The target is an SCP2 domain-containing protein from Actinomycetota.

Target sequence: MSYPFLSEEWMSAARAIREKYADQVPEVEADLRINQVIQEVPFGDGEVESYLDTSSGKVVMELGSLDEPDVTITTDYDTARALFVDQDPAIAMQAFMNGKVKVQGDMMKLMAMQTALPSNEFSEKIAQEIKDITEG

Starting antibody Fv: VH: QVQLVQSGAEVKKPGASVKVSCKASGYNIADHDTNWMRQAPGQGLEWMGWINLSKRETKYADKFQGRVTFTLDTSISTAYMELSRLRSDDTAVYYCARIDLYEDDPFDYWGQGTLVTVSS VL: DVVMTQSPLSLPVTLGQPASISCRSSQSNGLFPWLHLAHWYLQKPGQSPQLLIYKVIDRFSGVPDRFSGSGSGTDFTLKISRVEAEDVGVYYCMQRFGLKYTFGQGTKLEIK

In silico complex, binder last:
Amino acid sequence: MSYPFLSEEWMSAARAIREKYADQVPEVEADLRINQVIQEVPFGDGEVESYLDTSSGKVVMELGSLDEPDVTITTDYDTARALFVDQDPAIAMQAFMNGKVKVQGDMMKLMAMQTALPSNEFSEKIAQEIKDITEG
Amino acid sequence: QVQLVQSGAEVKKPGASVKVSCKASGYNIADHDTNWMRQAPGQGLEWMGWINLSKRETKYADKFQGRVTFTLDTSISTAYMELSRLRSDDTAVYYCARIDLYEDDPFDYWGQGTLVTVSS
Amino acid sequence: DVVMTQSPLSLPVTLGQPASISCRSSQSNGLFPWLHLAHWYLQKPGQSPQLLIYKVIDRFSGVPDRFSGSGSGTDFTLKISRVEAEDVGVYYCMQRFGLKYTFGQGTKLEIK
């Protein structure tokens, strides 16, 4: 079963995947609040807002926006899918260097998350299962 | 004009402390990271940490945790690095710098360096 | 801890010839791999380090266009198309990962 990236169905399925492994992934110590503005979306009115929030100790990702984010990231749909779902470092770096990713706010806090988001085999399972539910 | 002017060379004995100053002009030091680096004779650059007063954040490199303290005095636009329990291998040139490379208008400016010699 | 490994550590070059310096980060991937960009500094004899290239490819203000950067992932390269006498010094790559900066060991460029 696969769904369009960032559709409500996709968000619901991704949440369920994270909840399935919630007790098996390490707790997130850092507090990061990110708004994402995704443009050129092929459905709806062409723009999706979503957020990522780790302030509870867990990774929360939902549609909508936070009132006082640390960082706002603006990019297009194809770029966002490559960054978040495909997670190819070379493609991600090229997109940023080519100006397809705009970052406003606390860049240093965003960088801090590199060392603050713990990972284990279940974190990798979540990433793969999310990739598997995302339409090609 | 942007300037970072550091205090003069120091000679210290092992076990002492040193406090290096870094006076900034041309920008508000409270609002930006002030980085500290050192370079032992004939060796490469080594990052020691940074302080940002407005964010109330300080980061020390693990090697110096517990021996180094960064402070700011905004009334005279001056940053300080204090290194305690000095050893002979702390002999180095110490640099302060503001390094902001991910902004639209990147900023990279270093002080002239301060030689600290630790000898018995 | 991130380690930045430069190659070569010593680079004798004939004036007017090209030079190339490699830098490899030990850090592979993170949540935001596109933020693990390499930067390049030159420390001329008796001077403080000065920025040459930031975010892999961007030349800092006043840097001649004979300097260029490239790379992706963990592998980065600084190139000088034609070495001039004022290019002598020690070249450092630097990366920020998380809240920490790490410098490479340095590459000493000399005119042979």
């Amino acid at each position: 079963m696969s769904y369009p990236f960032l559709s409500e169905e996709w968000m619901s399925a991704a949440r369920a995947i994270r909840e399935k492994y919630a007790d098996q992934v390490p707790e997130v110590e850092a507090d990061l609040r990110i708004n994402q503005v995704i443009q050129e979306v092929p459905f709806g009115d062409g723009e999706v807002e979503s957020y990522l929030d780790t302030s509870s100790g867990k990774v929360v990702m939902e549609l909508g926006s936070l009132d006082e984010p640390d960082v706002t990231i603006t990019t297009d749909y194809d770029t966002a899918r490559a960054l978040f779902v495909d997670q190819d470092p070379a493609i991600a770096m090229q997109a940023f260097m080519n100006g397809k990713v705009k970052v406003q706010g606390d860049m240093m806090k965003l960088m801090a998350m590199q060392t603050a988001l713990p990972s284990n085999e279940f974190s990798e399972k979540i990433a793969q299962e999310i990739k598997d539910i995302t339409e090609g | 004009q942007v300037q970072l002017v550091q205090s003069g060379a120091e000679v210290k004995k092992p076990g002492a402390s040193v406090k290096v100053s870094c006076k900034a002009s041309g920008y508000n030091i409270a609002d930006h990271d002030t980085n500290w680096m050192r370079q032992a004779p004939g060796q490469g650059l080594e990052w020691m940490g940074w302080i940002n007063l407005s964010k109330r954040e300080t980061k020390y490199a693990d090697k110096f945790q517990g021996r180094v303290t960064f402070t700011l005095d905004t009334s005279i636009s001056t940053a300080y690095m204090e290194l305690s329990r000095l050893r002979s291998d702390d002999t180095a040139v110490y640099y302060c710098a503001r390094i902001d490379l991910y902004e639209d208008d990147p900023f990279d400016y270093w002080g002239q360096g301060t030689l600290v010699t630790v000898s018995s | 801890d991130v380690v930045m490994t430069q190659s070569p550590l010593s680079l004798p070059v004939t004036l007017g010839q090209p030079a190339s310096i490699s830098c490899r980060s030990s850090q592979s991937n993170g949540l935001f791999p596109w933020l693990h960009l390499a930067h390049w500094y030159l420390q001329k004899p008796g001077q403080s380090p000065q920025l040459l290239i930031y975010k892999v490819i961007d030349r800092f203000s006043g840097v001649p266009d004979r300097f260029s950067g490239s790379g992706s992932g963990t592998d980065f390269t600084l190139k000088i198309s034609r070495v001039e006498a004022e290019d002598v010094g020690v070249y450092y790559c630097m990366q920020r990962f998380g809240l920490k900066y790490t410098f490479g060991q340095g590459t000493k460029l000399e005119i042979k």

All structures and binding effects described here are computed predictions, not experimental measurements.

The first candidate pairs heavy-chain Lys55→Arg with light-chain Asn29→Asp (each chain is numbered sequentially). Lys55 forms a salt bridge with target Asp106, while Asn29 has no lasting contact. Together, the swaps are predicted to improve binding greatly, and this candidate becomes the incumbent, the design that further swaps build on.

Arg55 keeps the salt bridge and also lies against target Met108, whereas Asp29 stays unengaged. Elsewhere, light-chain Ser72 gains a hydrogen bond to the backbone of target Ala90, and light-chain Phe76 loses target Met93. Arginine's broad, flat tip may supply packing as well as charge, though neither swap is tested alone.

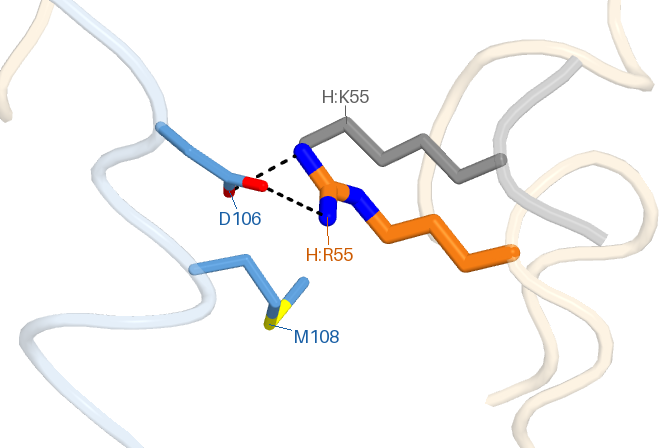
Heavy-chain Lys55→Arg beside target Asp106 and Met108, with the old side chain in gray, the new one in orange and target residues in blue. The close-ups each come from a single predicted structure, whose polar contacts are dashed; the text follows the consensus of the predictions, so the two can differ.

Next come heavy-chain Tyr102→Phe and light-chain Leu31→Met and Leu37→Val. Tyr102 touches target Phe96 and Met111, and Leu37 touches target Met93 and Phe96. Leu31 rests on target Leu117 while its backbone hydrogen-bonds to target Gln114. The sequence containing these swaps is predicted to bind far more loosely, so the incumbent stays. No reliable bound arrangement emerges, leaving it unclear whether one swap or the combination is responsible.

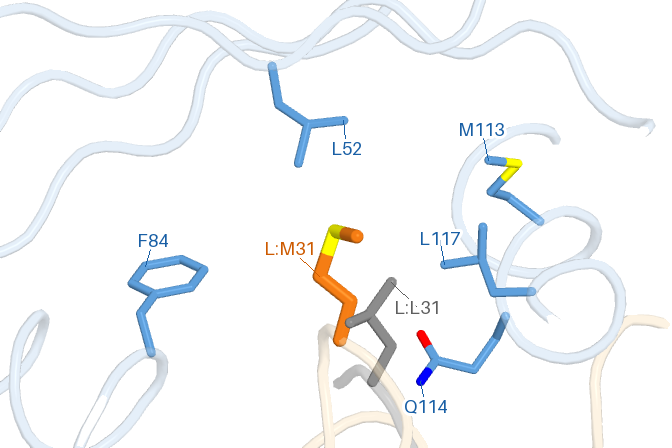
Light-chain Leu31→Met among target Leu52, Phe84, Met113, Gln114 and Leu117.

Another candidate makes Ser28→Val, Leu31→Arg and Phe32→Arg in the first light-chain binding loop. Ser28 touches target Pro89, Leu31 sits on target Leu117, and Phe32 nestles against target Ile34, Leu110 and Gln114. Introduced into the binder, these swaps give a predicted affinity that is severely compromised, and they are dropped. The antibody cannot be placed with confidence. A likely reason is that the arginines bring charge onto a greasy surface, where shedding their water is costly.

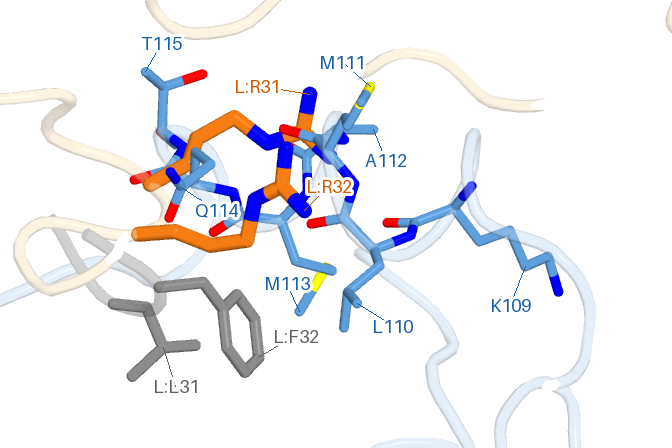
Light-chain Leu31→Arg and Phe32→Arg, laid onto the incumbent's pose beside target residues Lys109 through Thr115.

Light-chain Pro33→Ser replaces a proline that leans on target Pro89. This swap is expected to impair binding, and the incumbent stands. Serine only grazes target Pro89 and Met93. Its neighbors Leu31 and Phe32 gain contacts, but heavy-chain Tyr102 loses target Phe96, light-chain Leu35 loses target Met111, and the light-chain Ser72 hydrogen bond disappears. Removing the rigid ring may let the loop settle differently, at a net cost in this particular sequence.

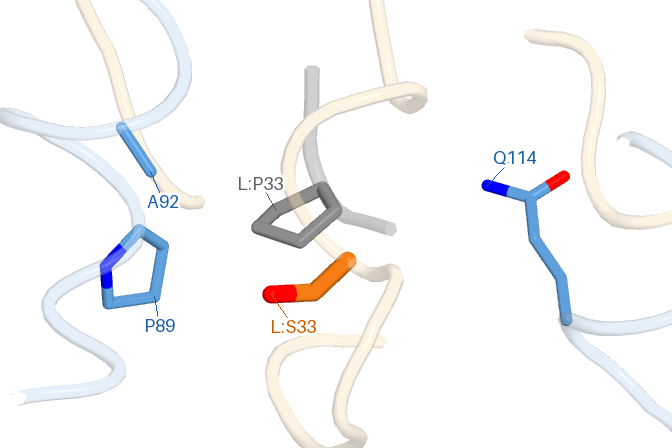
Light-chain Pro33→Ser near target Pro89, Ala92 and Gln114.

Light-chain Phe97→Trp enlarges an aromatic residue in that chain's third binding loop, where it touches target Thr115. The sequence containing it is expected to bind about as tightly as the incumbent, which is retained. Tryptophan lies against target Gln114 instead, apparently trading one contact for another of similar worth.

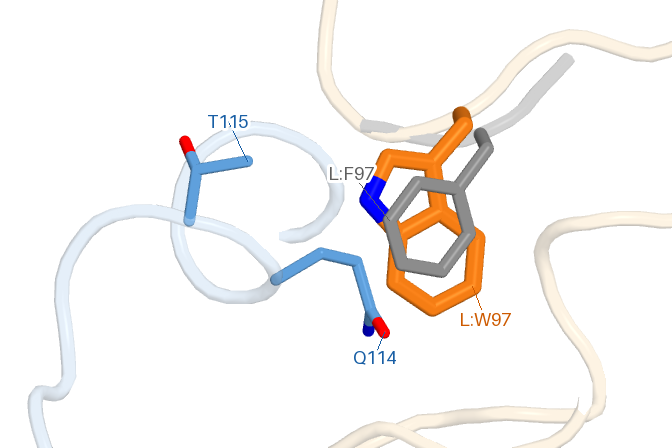
Light-chain Phe97→Trp beside target Gln114 and Thr115.

In the same loop, light-chain Leu99→Gly removes a side chain that rests on target Ala112. The swap gives a computed affinity that is much weaker, and it is set aside. No dependable pose is found. Glycine offers no hydrophobic bulk and also loosens the backbone, and either effect could matter.

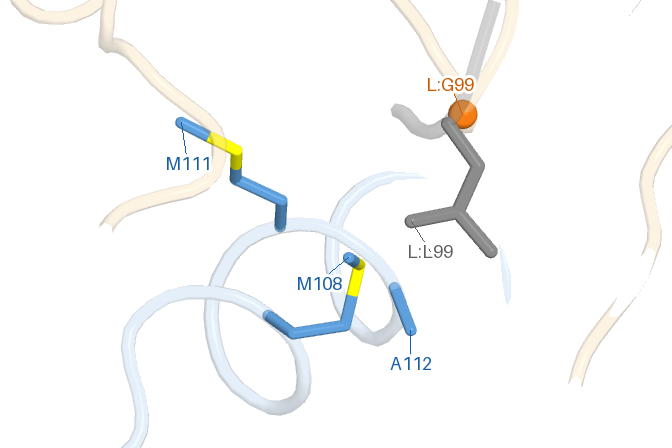
Light-chain Leu99→Gly, laid onto the incumbent's pose near target Met108, Met111 and Ala112.

The following candidate combines heavy-chain Asn52→Ile with light-chain Pro33→Ser and Phe97→Trp. Asn52 has no stable contact, while Pro33 touches target Pro89 and Phe97 touches target Thr115. The combination is predicted to improve binding, and all three swaps pass into the new incumbent.

Ile52 now presses on target Met108, Trp97 spans target Gln114 and Thr115, and Ser33 makes only glancing contacts. Light-chain Phe32 adds target Met113 and Leu117, and light-chain Leu35 adds target Phe96. Since neither light-chain swap helps alone, the hydrophobic pairing of isoleucine with methionine is a plausible explanation. Ile52 is not tested alone, however, and the swaps may depend on each other.

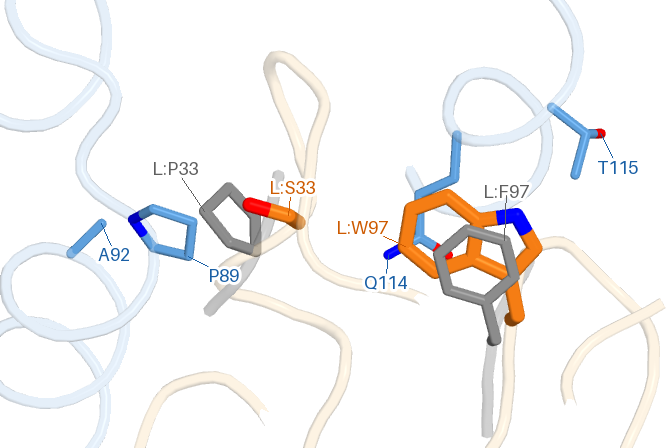
Light-chain Pro33→Ser and Phe97→Trp with target Pro89, Ala92, Gln114 and Thr115.

Light-chain Leu35→His alters a residue surrounded by target Phe96, Met107, Leu110 and Met111. The resulting sequence is predicted to bind far more loosely and is not kept. The complex has no convincing arrangement, probably because histidine's polar ring finds poor hydrogen-bonding partners among these oily side chains.

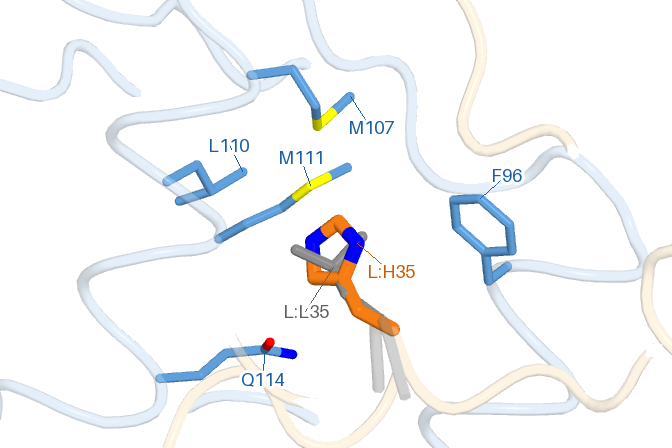
Light-chain Leu35→His among target Phe96, Met107, Leu110, Met111 and Gln114.

Heavy-chain Tyr102→Phe returns, now with light-chain Arg96→Ile. Tyr102, in the third heavy-chain binding loop, touches target Phe96, Met107 and Met111, and Arg96 also touches that last methionine. These swaps give a modelled affinity that is roughly conserved, and the incumbent remains. Phe102 keeps both methionines but loses target Phe96, while Ile96 still reaches target Met111. This suggests that neither the tyrosine's hydroxyl nor the arginine's charge is essential.

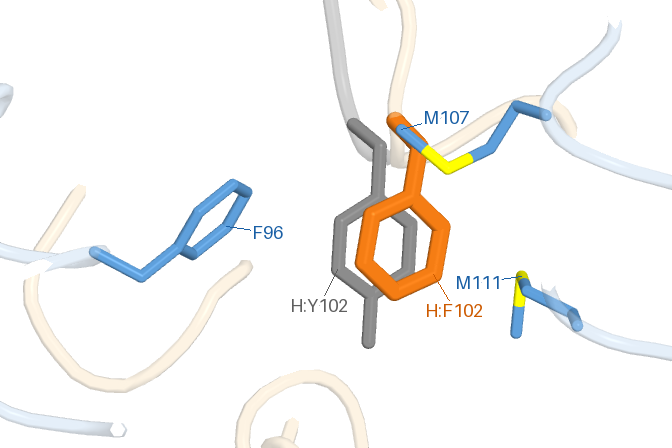
Heavy-chain Tyr102→Phe beside target Phe96, Met107 and Met111.

Heavy-chain Ile52→Asp and Arg55→Tyr arrive together with light-chain Gly98→Ala. Ile52 and Arg55 both touch target Met108, Arg55 pairs with target Asp106, and the Gly98 backbone hydrogen-bonds to target Gln114. The trio is predicted to impair binding and is discarded.

Asp52 makes no lasting contact, and Tyr55 keeps target Met108 but cannot form the salt bridge. Ala98 loses the hydrogen bond and merely brushes target Met111. Light-chain His36 picks up that methionine, while light-chain Phe32 loses target Leu117. Each swap gives up an interaction, so the cost may be shared.

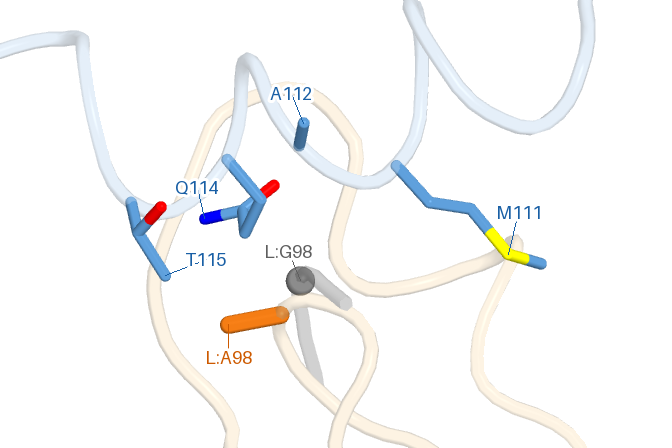
Light-chain Gly98→Ala near target Met111, Ala112, Gln114 and Thr115.

Another candidate joins heavy-chain Glu57→Asp to light-chain Leu37→Val and Ile57→Met. Glu57 skims target Met108, Leu37 contacts target Met93, Phe96 and Met97, and Ile57 just reaches target Met97. The sequence containing these swaps is expected to bind with essentially unchanged tightness, so the incumbent holds. Asp57 is out of steady contact and Val37 loses target Met97, but the new light-chain methionine lies against target Met97 and Asn98. Its longer reach may offset the shorter valine.

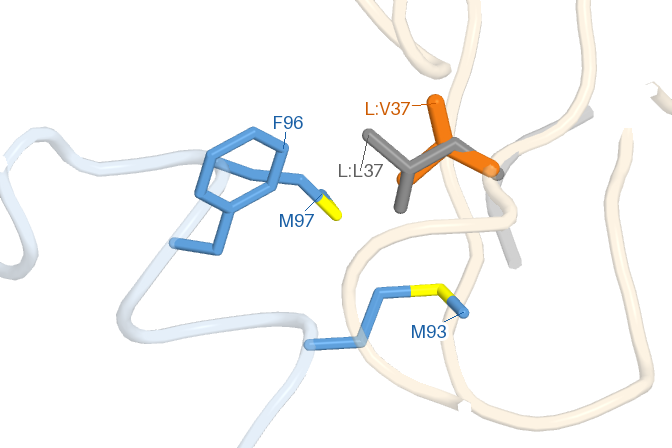
Light-chain Leu37→Val beside target Met93, Phe96 and Met97.

Light-chain Leu99→Gly is now tried in the current incumbent, where the leucine touches both target Met108 and Ala112. It gives a predicted affinity that is badly compromised, and leucine stays. Glycine makes no sustained contact, and heavy-chain Arg55 also slips off target Met108. With large losses in both backgrounds, Leu99 looks like an anchor, perhaps one that also steadies nearby packing.

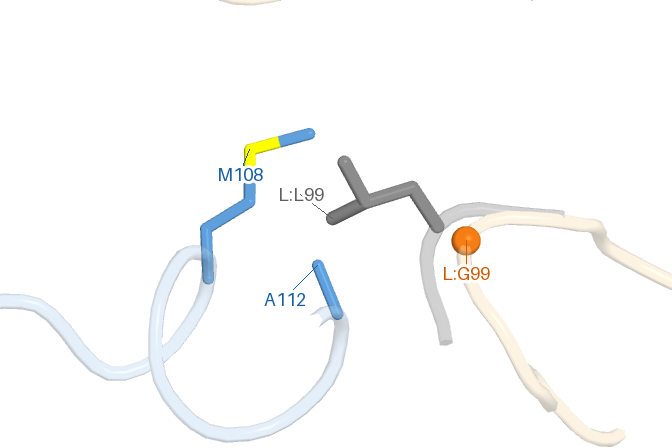
Light-chain Leu99→Gly beside target Met108 and Ala112.

Light-chain Leu37→Pro and Ala38→Val change adjacent positions. Leu37 lies against target Met93, Phe96 and Met97, while Ala38 has no regular contact. The pair is expected to impair binding severely and is not carried forward. No trustworthy pose results. Proline restricts the backbone and removes its amide hydrogen, which could distort this segment, although the bulkier valine might also crowd the antibody's own fold.

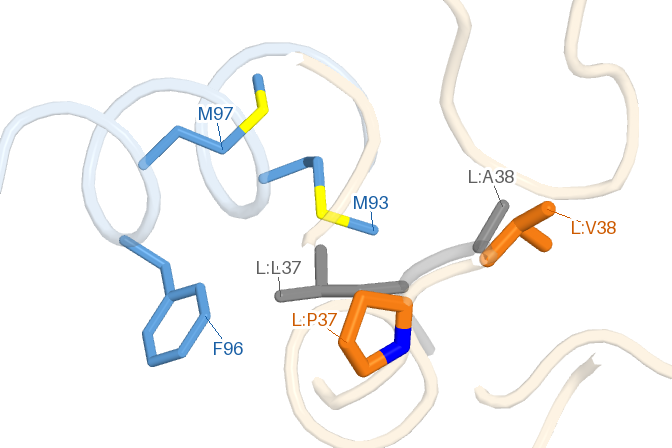
Light-chain Leu37→Pro and Ala38→Val near target Met93, Phe96 and Met97.

Light-chain His36→Ala trims a residue that only brushes target Met93 and Gln114. The sequence containing it is predicted to bind more tightly and becomes the incumbent. Alanine brushes the same residues, so the contacts do not explain the gain. Possibly a small side chain is easier to accommodate than a polar ring that contributes little.

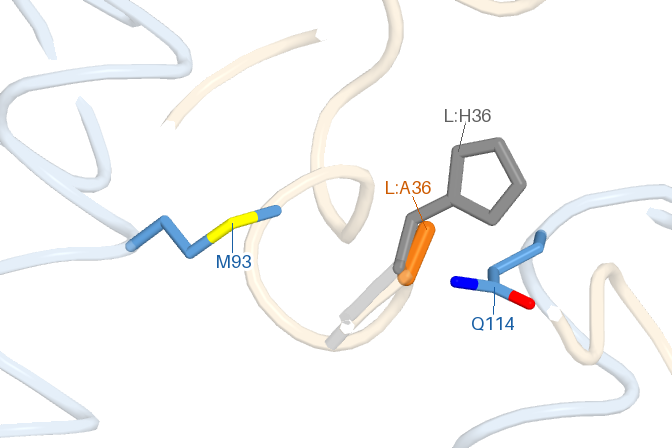
Light-chain His36→Ala beside target Met93 and Gln114.

That candidate is the best overall and is predicted to bind far better than the start, with a confidently modelled interface. It carries heavy-chain Asn52→Ile and Lys55→Arg, plus light-chain Asn29→Asp, Pro33→Ser, His36→Ala and Phe97→Trp.

Final sequence: VH: QVQLVQSGAEVKKPGASVKVSCKASGYNIADHDTNWMRQAPGQGLEWMGWIILSRRETKYADKFQGRVTFTLDTSISTAYMELSRLRSDDTAVYYCARIDLYEDDPFDYWGQGTLVTVSS VL: DVVMTQSPLSLPVTLGQPASISCRSSQSDGLFSWLALAHWYLQKPGQSPQLLIYKVIDRFSGVPDRFSGSGSGTDFTLKISRVEAEDVGVYYCMQRWGLKYTFGQGTKLEIK

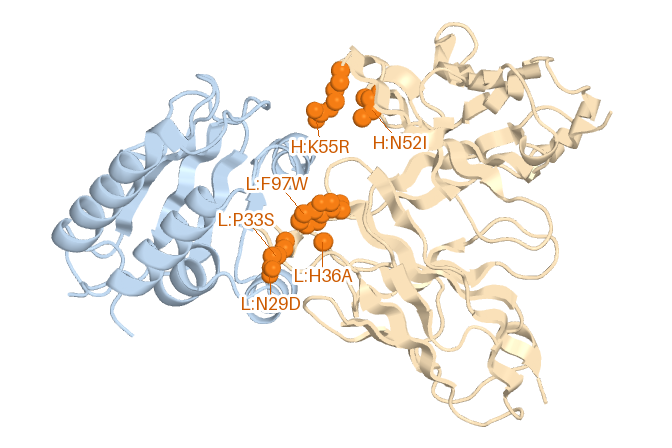
The whole final complex, with the target in pale blue, the binder in pale orange and side chains that differ from the start as orange spheres.

Against this target, the predictions favor hydrophobic side chains covering its methionine-rich helices. Light-chain Phe32, Trp34, Leu35 and Leu37 carry much of the interface, around target Met93, Phe96, Met107 and Leu110, although Trp34 is never varied. An aromatic ring at heavy-chain 102 covers target Met107 and Met111. Around target Met108, the favored arrangement is light-chain Leu99 with heavy-chain Trp50, Ile52 and Arg55, whose positive charge also meets target Asp106. The backbones of light-chain Phe32 and Gly98 add hydrogen bonds to target Gln114.

The predictions prefer small alanine to histidine at light-chain 36, accept either phenylalanine or tryptophan at light-chain 97, and allow some latitude at light-chain 57 and 96. They argue against stripping the side chain from light-chain Leu99 or putting a polar ring at light-chain 35. Less certainly, because the swaps come in groups, they also disfavor arginines at light-chain 31 and 32, proline at light-chain 37, and giving up the salt bridge to target Asp106.